# Varying a nanobody against an Allobacillus competence protein

The starting design is a 120-residue nanobody modelled against a competence protein from Allobacillus.

Target sequence: MTSRSIQKIQHYTINAKTLMICPDVDPHQCLIYEGEDLYLCESTSFDIVDQSCMSRGTTLDGRRQAVKSILENKHKPPIPIDTEKGLIFMPTKIMRDIECAWISYNHLHTVNAHPDDPSISNITFANGITYEALVSKKQLTKQIVMAGHVFGHFKKGSFLG

Starting nanobody: QVQLVESGGGLVQAGGSLRLSCAASGFTFSSNSMAWYRQAPGKQRELVAAIENGGNTIYADFVKGRFTISRGNAKNTVYLQMNSLSVEDTAVYYCATKLPDSSGDSSSYWGQGTQVTVSS

Backbone model:
Amino acid sequence: MTSRSIQKIQHYTINAKTLMICPDVDPHQCLIYEGEDLYLCESTSFDIVDQSCMSRGTTLDGRRQAVKSILENKHKPPIPIDTEKGLIFMPTKIMRDIECAWISYNHLHTVNAHPDDPSISNITFANGITYEALVSKKQLTKQIVMAGHVFGHFKKGSFLG
Amino acid sequence: QVQLVESGGGLVQAGGSLRLSCAASGFTFSSNSMAWYRQAPGKQRELVAAIENGGNTIYADFVKGRFTISRGNAKNTVYLQMNSLSVEDTAVYYCATKLPDSSGDSSSYWGQGTQVTVSS
């Protein structure tokens, strides 16, 4: 068990340490898990991810369309935030749903279904931190498979010679 | 049906203590995170504390060690022990959770709130 103090912030940009962006019970703000730090950001999950895409030159919607081309029109595609660093984030819902959470593919270690409620998953990141996610293991596993495909696509494109 | 019922609010002098309780029903309590929020007049509702199903706790920066969130899974109840209260803590305190619904979306559930008033 851990106890953490949350720092309130106005803006956030996804980076290599970002683990998850989770809409709060009031979804006009989000809990952001970054390494061992925890922030409360006064923005929706869509806006945080879109701004993170725009800081790297394109919109979230533009990246979604590009990935749908790769994944043959999947409606909830994982999104590459930083193709050079291979940062890919998996949505739990369609991205315009204000309740959509975003989970790092790169940091995700394990997914376990809750034994009493299969609509909930306990997820563990590689740094040992565990969170509950309001998404089934089955649905999150589908996202992991798609993210692996997206990751492989961009890594093949980045190999030279 | 999901119900969250807060109790324990009231009038207390600065420096005093209160313990809030939130009785939960209509969902699997032990598998869900629970949170306390507060809303003062003219201000936005703000997170005070949260407790995850594994027992990890999160506190707003303004809490500064004065409040402790806990849960009694056998009683389907979440608690907020508030110590060293000041006038700035005066607000309606809400218990809240998110649950998945049958359509695959998630929904937020809020209690009715309990008034905490701290007099100087």

All structures and binding effects here come from computation, not experiment. Residues are numbered sequentially along each chain, not by an antibody scheme.

In CDR2, Thr57 and Tyr59 pair backbone to backbone with the target's N-terminal strand, while Asn56 hydrogen-bonds to target Thr2. Nanobody Ser33 and Asn53 bond to target Glu132. CDR3 forms salt bridges with target Lys93 and Glu99, and joins framework Tyr37 and Trp110 around target Val25.

Each step alters the template, meaning the best design so far, and is compared with it.

## 1. N56L

N56L is predicted to destabilize the complex greatly. In CDR2, Asn56 hydrogen-bonds to both the backbone and side chain of target Thr2. Leucine is similar in size, but its side chain can make neither bond. That is a plausible cause, although the variant yields no reliable pose to inspect. The template stays.

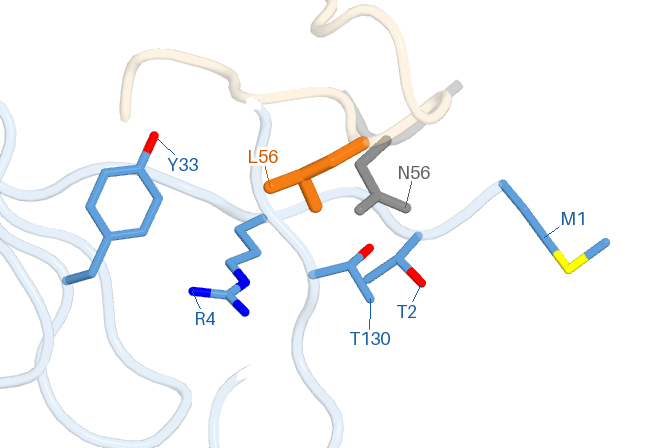
N56L near target Met1, Thr2 and Thr130, with the old side chain gray, the new one orange and target residues blue. These views use one predicted model apiece and draw its polar contacts as dashes; the text goes by what most predictions agree on, which may be fewer bonds.

## 2. N53S+S106T

The N53S+S106T variant is expected to bind more strongly, and becomes the template. In CDR2, Ser53 keeps asparagine's hydrogen bond to target Glu132 and adds one to target His114. The backbones of nanobody Ser53 and Gly54 now bond to that glutamate, replacing the backbone of Ser33.

In CDR3, Thr106 retains serine's bond to target Glu99 and, with its extra methyl group, rests against target Lys93, Glu99 and Leu134. Either change could account for the gain.

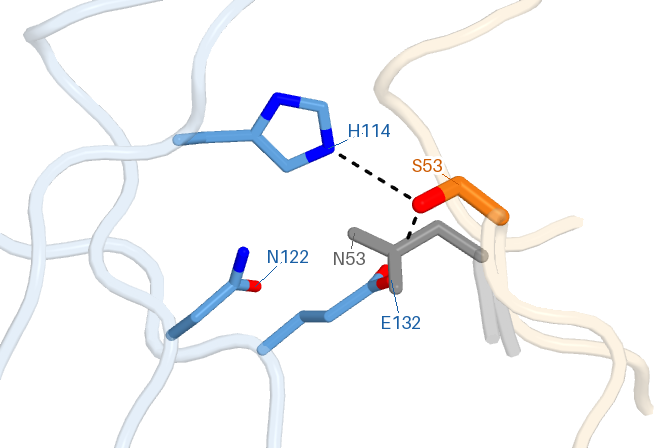
N53S with target His114, Asn122 and Glu132.

## 3. G55L

For G55L, predicted binding holds steady. Gly55 in CDR2 only grazes target Met1 and Thr2, whereas leucine lies against the methionine. A chain end is often mobile, so this contact may be worth little. The template keeps glycine.

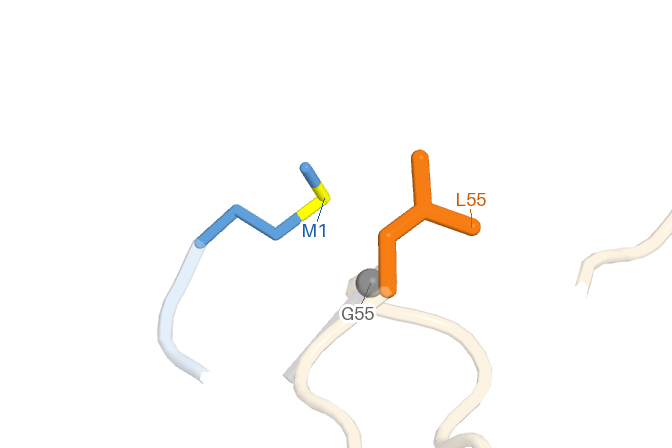
G55L beside target Met1.

## 4. S31Q+Y59M

S31Q+Y59M destabilizes the modelled complex and is dropped. In CDR1, Gln31 preserves serine's contact with target His114 and bonds to target Asp116. However, nanobody Ser30 loses its own bond to that aspartate, and Ser53 loses those gained in step 2. Met59 maintains CDR2's backbone pairing. Glutamine may unsettle its neighbours, but removing the tyrosine ring could also matter.

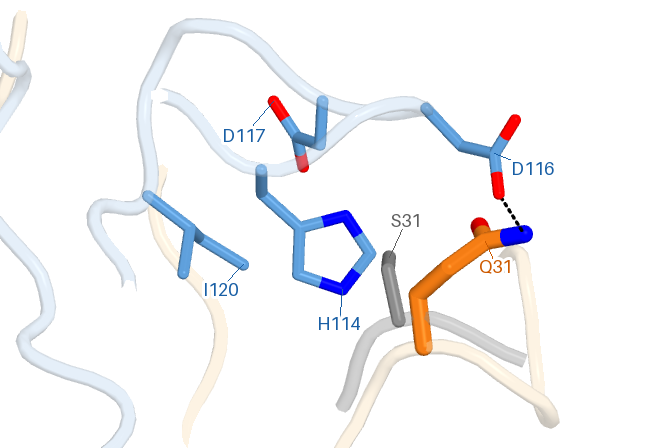
S31Q with target His114, Asp116, Asp117 and Ile120.

## 5. N56I

The N56I variant is predicted to bind far less strongly, so the template stands. Isoleucine hardly reaches target Thr2, to which asparagine hydrogen-bonds. Nearby CDR2 bonds to target His114 and Glu132 also vanish, suggesting that Asn56 helps position this loop.

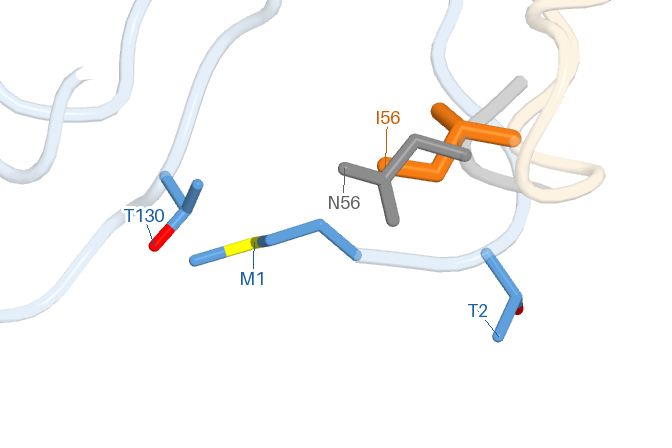
N56I beside target Met1, Thr2 and Thr130.

## 6. G55R+K98V

For G55R+K98V, computed binding is much lower, and neither change is kept. In CDR3, Lys98 forms a salt bridge with target Glu99 and bonds to the backbone of target Pro23 and Asp24. A short, uncharged valine side chain can do neither. No dependable pose emerges, however, and the bulky arginine in CDR2 may share responsibility.

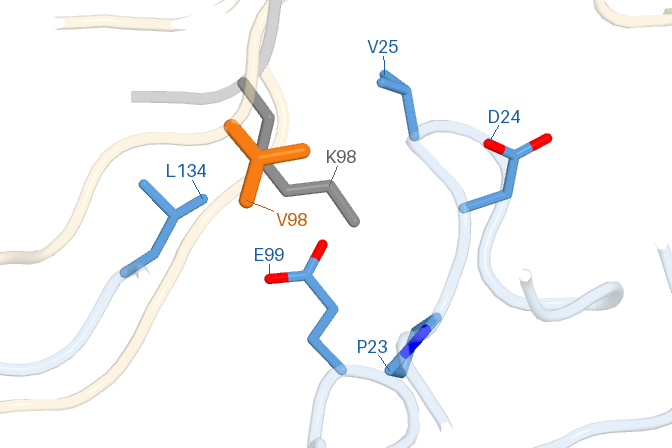
K98V among target Pro23, Asp24, Val25, Glu99 and Leu134.

## 7. P100T

P100T stabilizes the predicted complex and enters the template. Pro100 in CDR3 touches target Ser119, Ile120 and Leu134, while threonine touches only the serine. Further along the loop, Thr106 switches its hydrogen bond from target Glu99 to target Lys93, and nanobody Asp105 no longer sits near the like-charged target Asp97. Releasing proline's backbone constraint may let CDR3 settle more comfortably despite less direct packing.

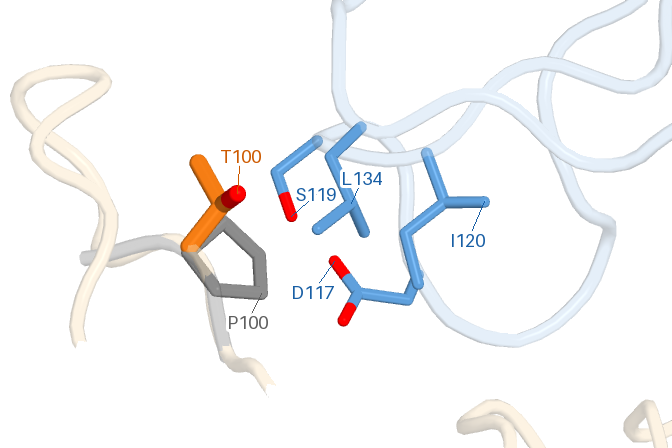
P100T with target Ser119, Ile120 and Leu134.

## 8. E52P+T100Y

In the model, the E52P+T100Y variant seems to bind far more weakly, and it is set aside. Glu52 in CDR2 lies close to target Glu132, so removing its charge could relieve repulsion. Yet proline may distort the backbone, and tyrosine may crowd the spot where Thr100 meets target Ser119. Without a trustworthy pose, both explanations remain guesses.

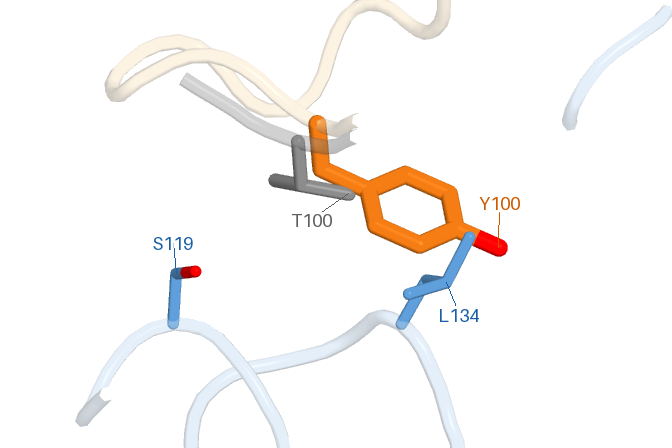
T100Y laid onto the earlier design's pose, near target Ser119 and Leu134.

## 9. N56S+T100P

For N56S+T100P, expected binding falls sharply, leaving the template as it is. Ser56 still hydrogen-bonds to target Thr2 but lacks asparagine's packing against it. Pro100 recovers its earlier contacts, while framework Tyr37 stops packing against target Asp24. Reversing step 7 probably contributes, so serine's own cost is unclear.

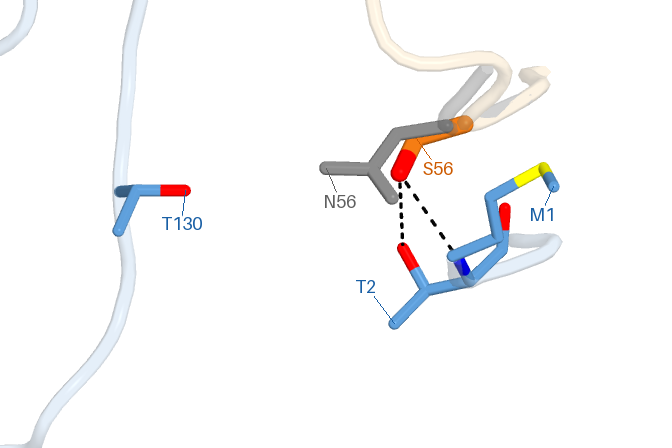
N56S beside target Met1, Thr2 and Thr130.

## 10. N56I

N56I, now on the template carrying Thr100, is predicted to destabilize the complex and is not kept. Again the hydrogen bonds to target Thr2 give way to a glancing contact. Nothing else is lost this time, which may explain the smaller penalty than in step 5 and suggests that asparagine's own contacts matter.

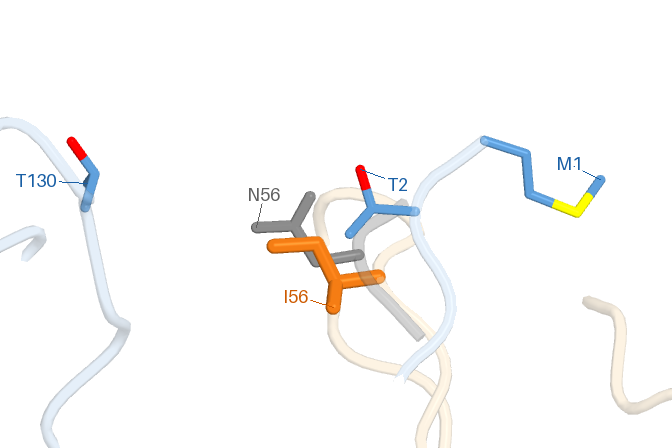
N56I with target Met1, Thr2 and Thr130.

## 11. I58L+K98R

The I58L+K98R variant is computed to bind much less strongly and is discarded. In CDR2, Leu58 retains isoleucine's contacts with target Ile6 and Leu38 and adds target Arg4. Arg98 keeps the salt bridge to target Glu99, but trades a bond to the target backbone at Asp24 for one at Glu99. Lysine's compact tip may fit better, though these contacts do not explain so large a loss.

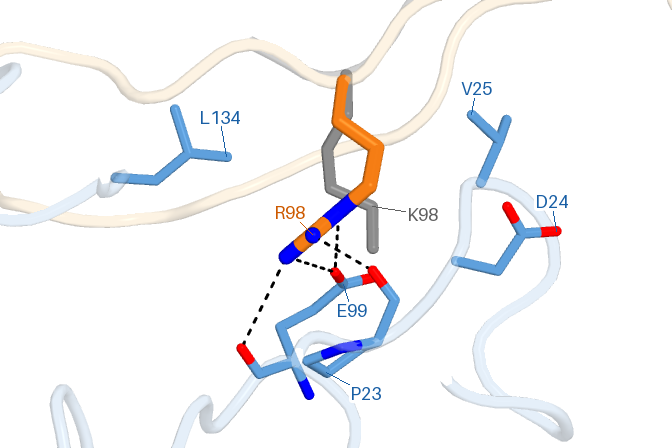
K98R among target Pro23, Asp24, Val25, Glu99 and Leu134.

## 12. E52N+I58L

For E52N+I58L, modelled binding is far lower, and the template is retained. The nanobody shifts: residue 58 leaves target Ile6 and Leu38 for Pro27 and His28, while residue 52 leaves target Glu132 and merely brushes Asp26 and Gln29. Both variants containing Leu58 fare poorly, hinting that isoleucine's branching matters, but neither isolates it.

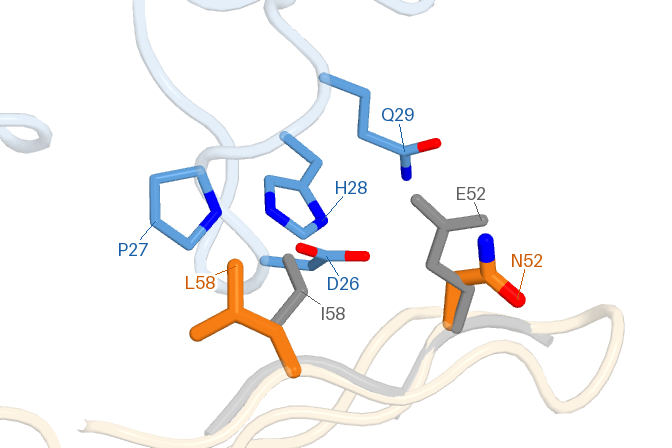
E52N+I58L near target Asp26, Pro27, His28 and Gln29, with the old binder laid onto the new pose.

## 13. N32R+G54A

N32R+G54A is predicted to stabilize the complex, and both changes join the template. The old residues scarcely meet the target. Now Arg32 in CDR1 forms a salt bridge with target Asp117 and leans on target Ile120, while Ala54 in CDR2 rests on target Thr130.

Nanobody Glu52 also escapes target Glu132 and bonds to target Tyr33, and nanobody Ser30 and Ser33 recover lost hydrogen bonds. Charge pairing and added packing may both help, but their shares cannot be separated.

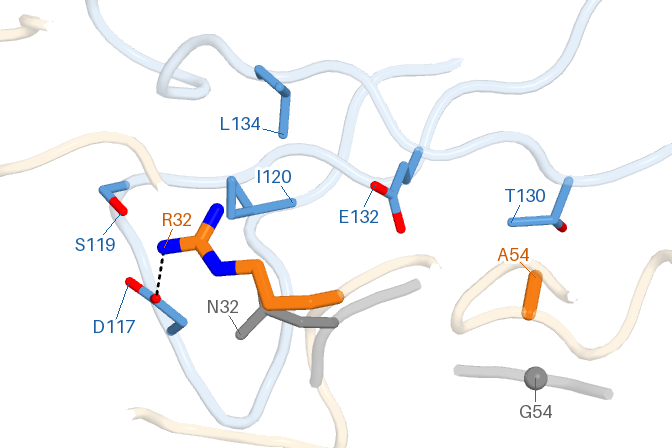
N32R+G54A with target Asp117, Ile120, Thr130 and Glu132.

## 14. S53Y+N56H

The S53Y+N56H variant is expected to bind less strongly and is not adopted. Tyr53 lies against target His114 and Glu132 but gives up serine's hydrogen bonds. His56 still bonds to the side chain of target Thr2, yet loses asparagine's bonds to the target backbone at Thr2 and Thr130. Ring packing seems a poor substitute for this polar network.

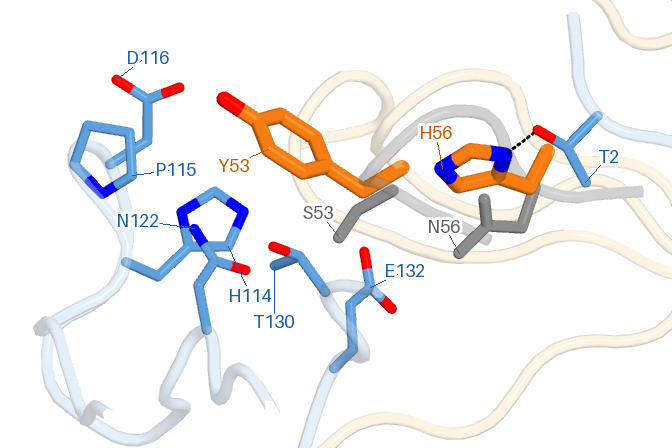
S53Y+N56H with target Thr2, His114, Thr130 and Glu132.

## 15. R32N+N56I

For R32N+N56I, predicted binding drops steeply, so the template stays. The changes remove the charge that pairs with target Asp117 and the amide that links target Thr2 and Thr130. The variant cannot be placed reliably, but its outcome agrees with steps 5 and 10.

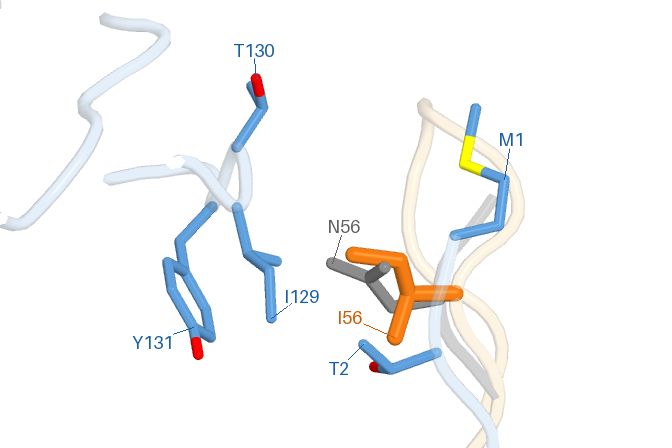
N56I laid onto the earlier design's pose, near target Met1, Thr2 and Thr130.

## 16. A54L

A54L leaves the computed stability of the complex about unchanged. Leucine touches target Thr130 just as alanine does, while nanobody Ser30 loses its bond to target Asp116. The extra bulk seems tolerated but finds no new partner, and alanine stays.

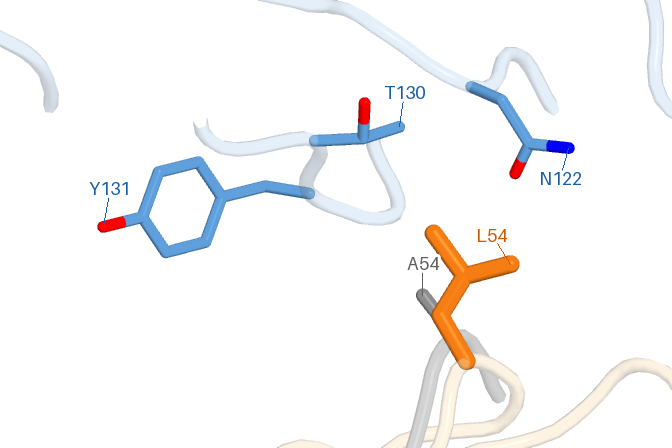
A54L with target Asn122, Thr130 and Tyr131.

## 17. E52L+I58Y

The E52L+I58Y variant is predicted to bind more weakly and is not carried forward. Leu52 exchanges glutamate's hydrogen bond to target Tyr33 for contact with target Tyr131. Tyr58 keeps target Ile6 and Leu38 and reaches Arg4. Meanwhile, nanobody Ala54 leaves target Thr130, and nanobody Asn56 loses its bond to the backbone of target Thr2. The new contacts may pull CDR2 out of position.

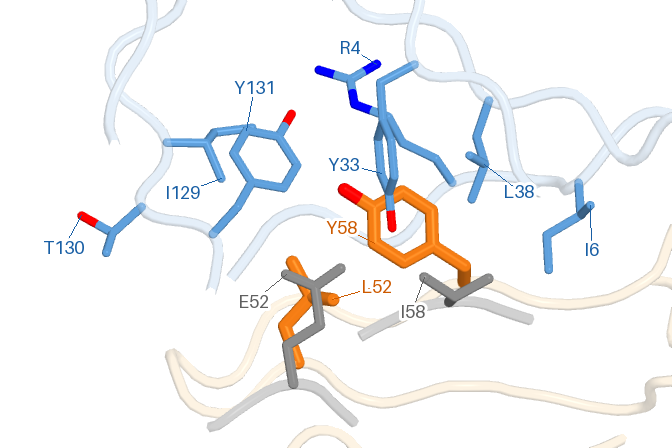
E52L+I58Y with target Arg4, Ile6, Tyr33, Leu38 and Tyr131.

## The best design and what the target favors

The template from step 13 ranks highest. It carries N32R+N53S+G54A+P100T+S106T and is predicted to bind far better than the start, through a confidently modelled interface.

Final nanobody: QVQLVESGGGLVQAGGSLRLSCAASGFTFSSRSMAWYRQAPGKQRELVAAIESAGNTIYADFVKGRFTISRGNAKNTVYLQMNSLSVEDTAVYYCATKLTDSSGDTSSYWGQGTQVTVSS

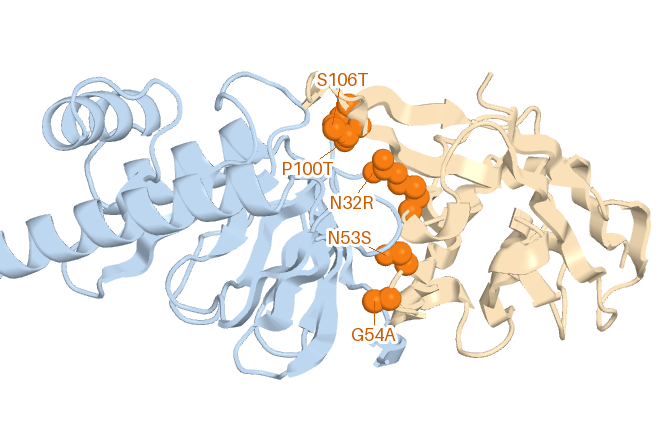
The whole final complex, with the target pale blue, the binder pale orange and side chains that differ from the start as orange spheres.

The predictions favor a CDR2 that pairs with the target's N-terminal strand through residues 57 and 59, with asparagine at 56 bonding to target Thr2 and isoleucine at 58 against target Ile6 and Leu38. In CDR3, they favor threonine over proline at 100, and retain lysine at 98 between target Glu99 and the nearby backbone. Framework Tyr37 and Trp110, never varied, cover target Val25.

Paired changes support a positive side chain at nanobody position 32 facing target Asp117, a small polar one at 53 facing target Glu132, alanine at 54 and threonine at 106. Leucine at 54 or 55 brings no predicted gain.

The clearest thing to avoid is a hydrophobic side chain at 56. Replacing nanobody Glu52, Ile58 or Lys98 also looks risky in the predictions, even with similar residues, although that evidence comes only from combined changes.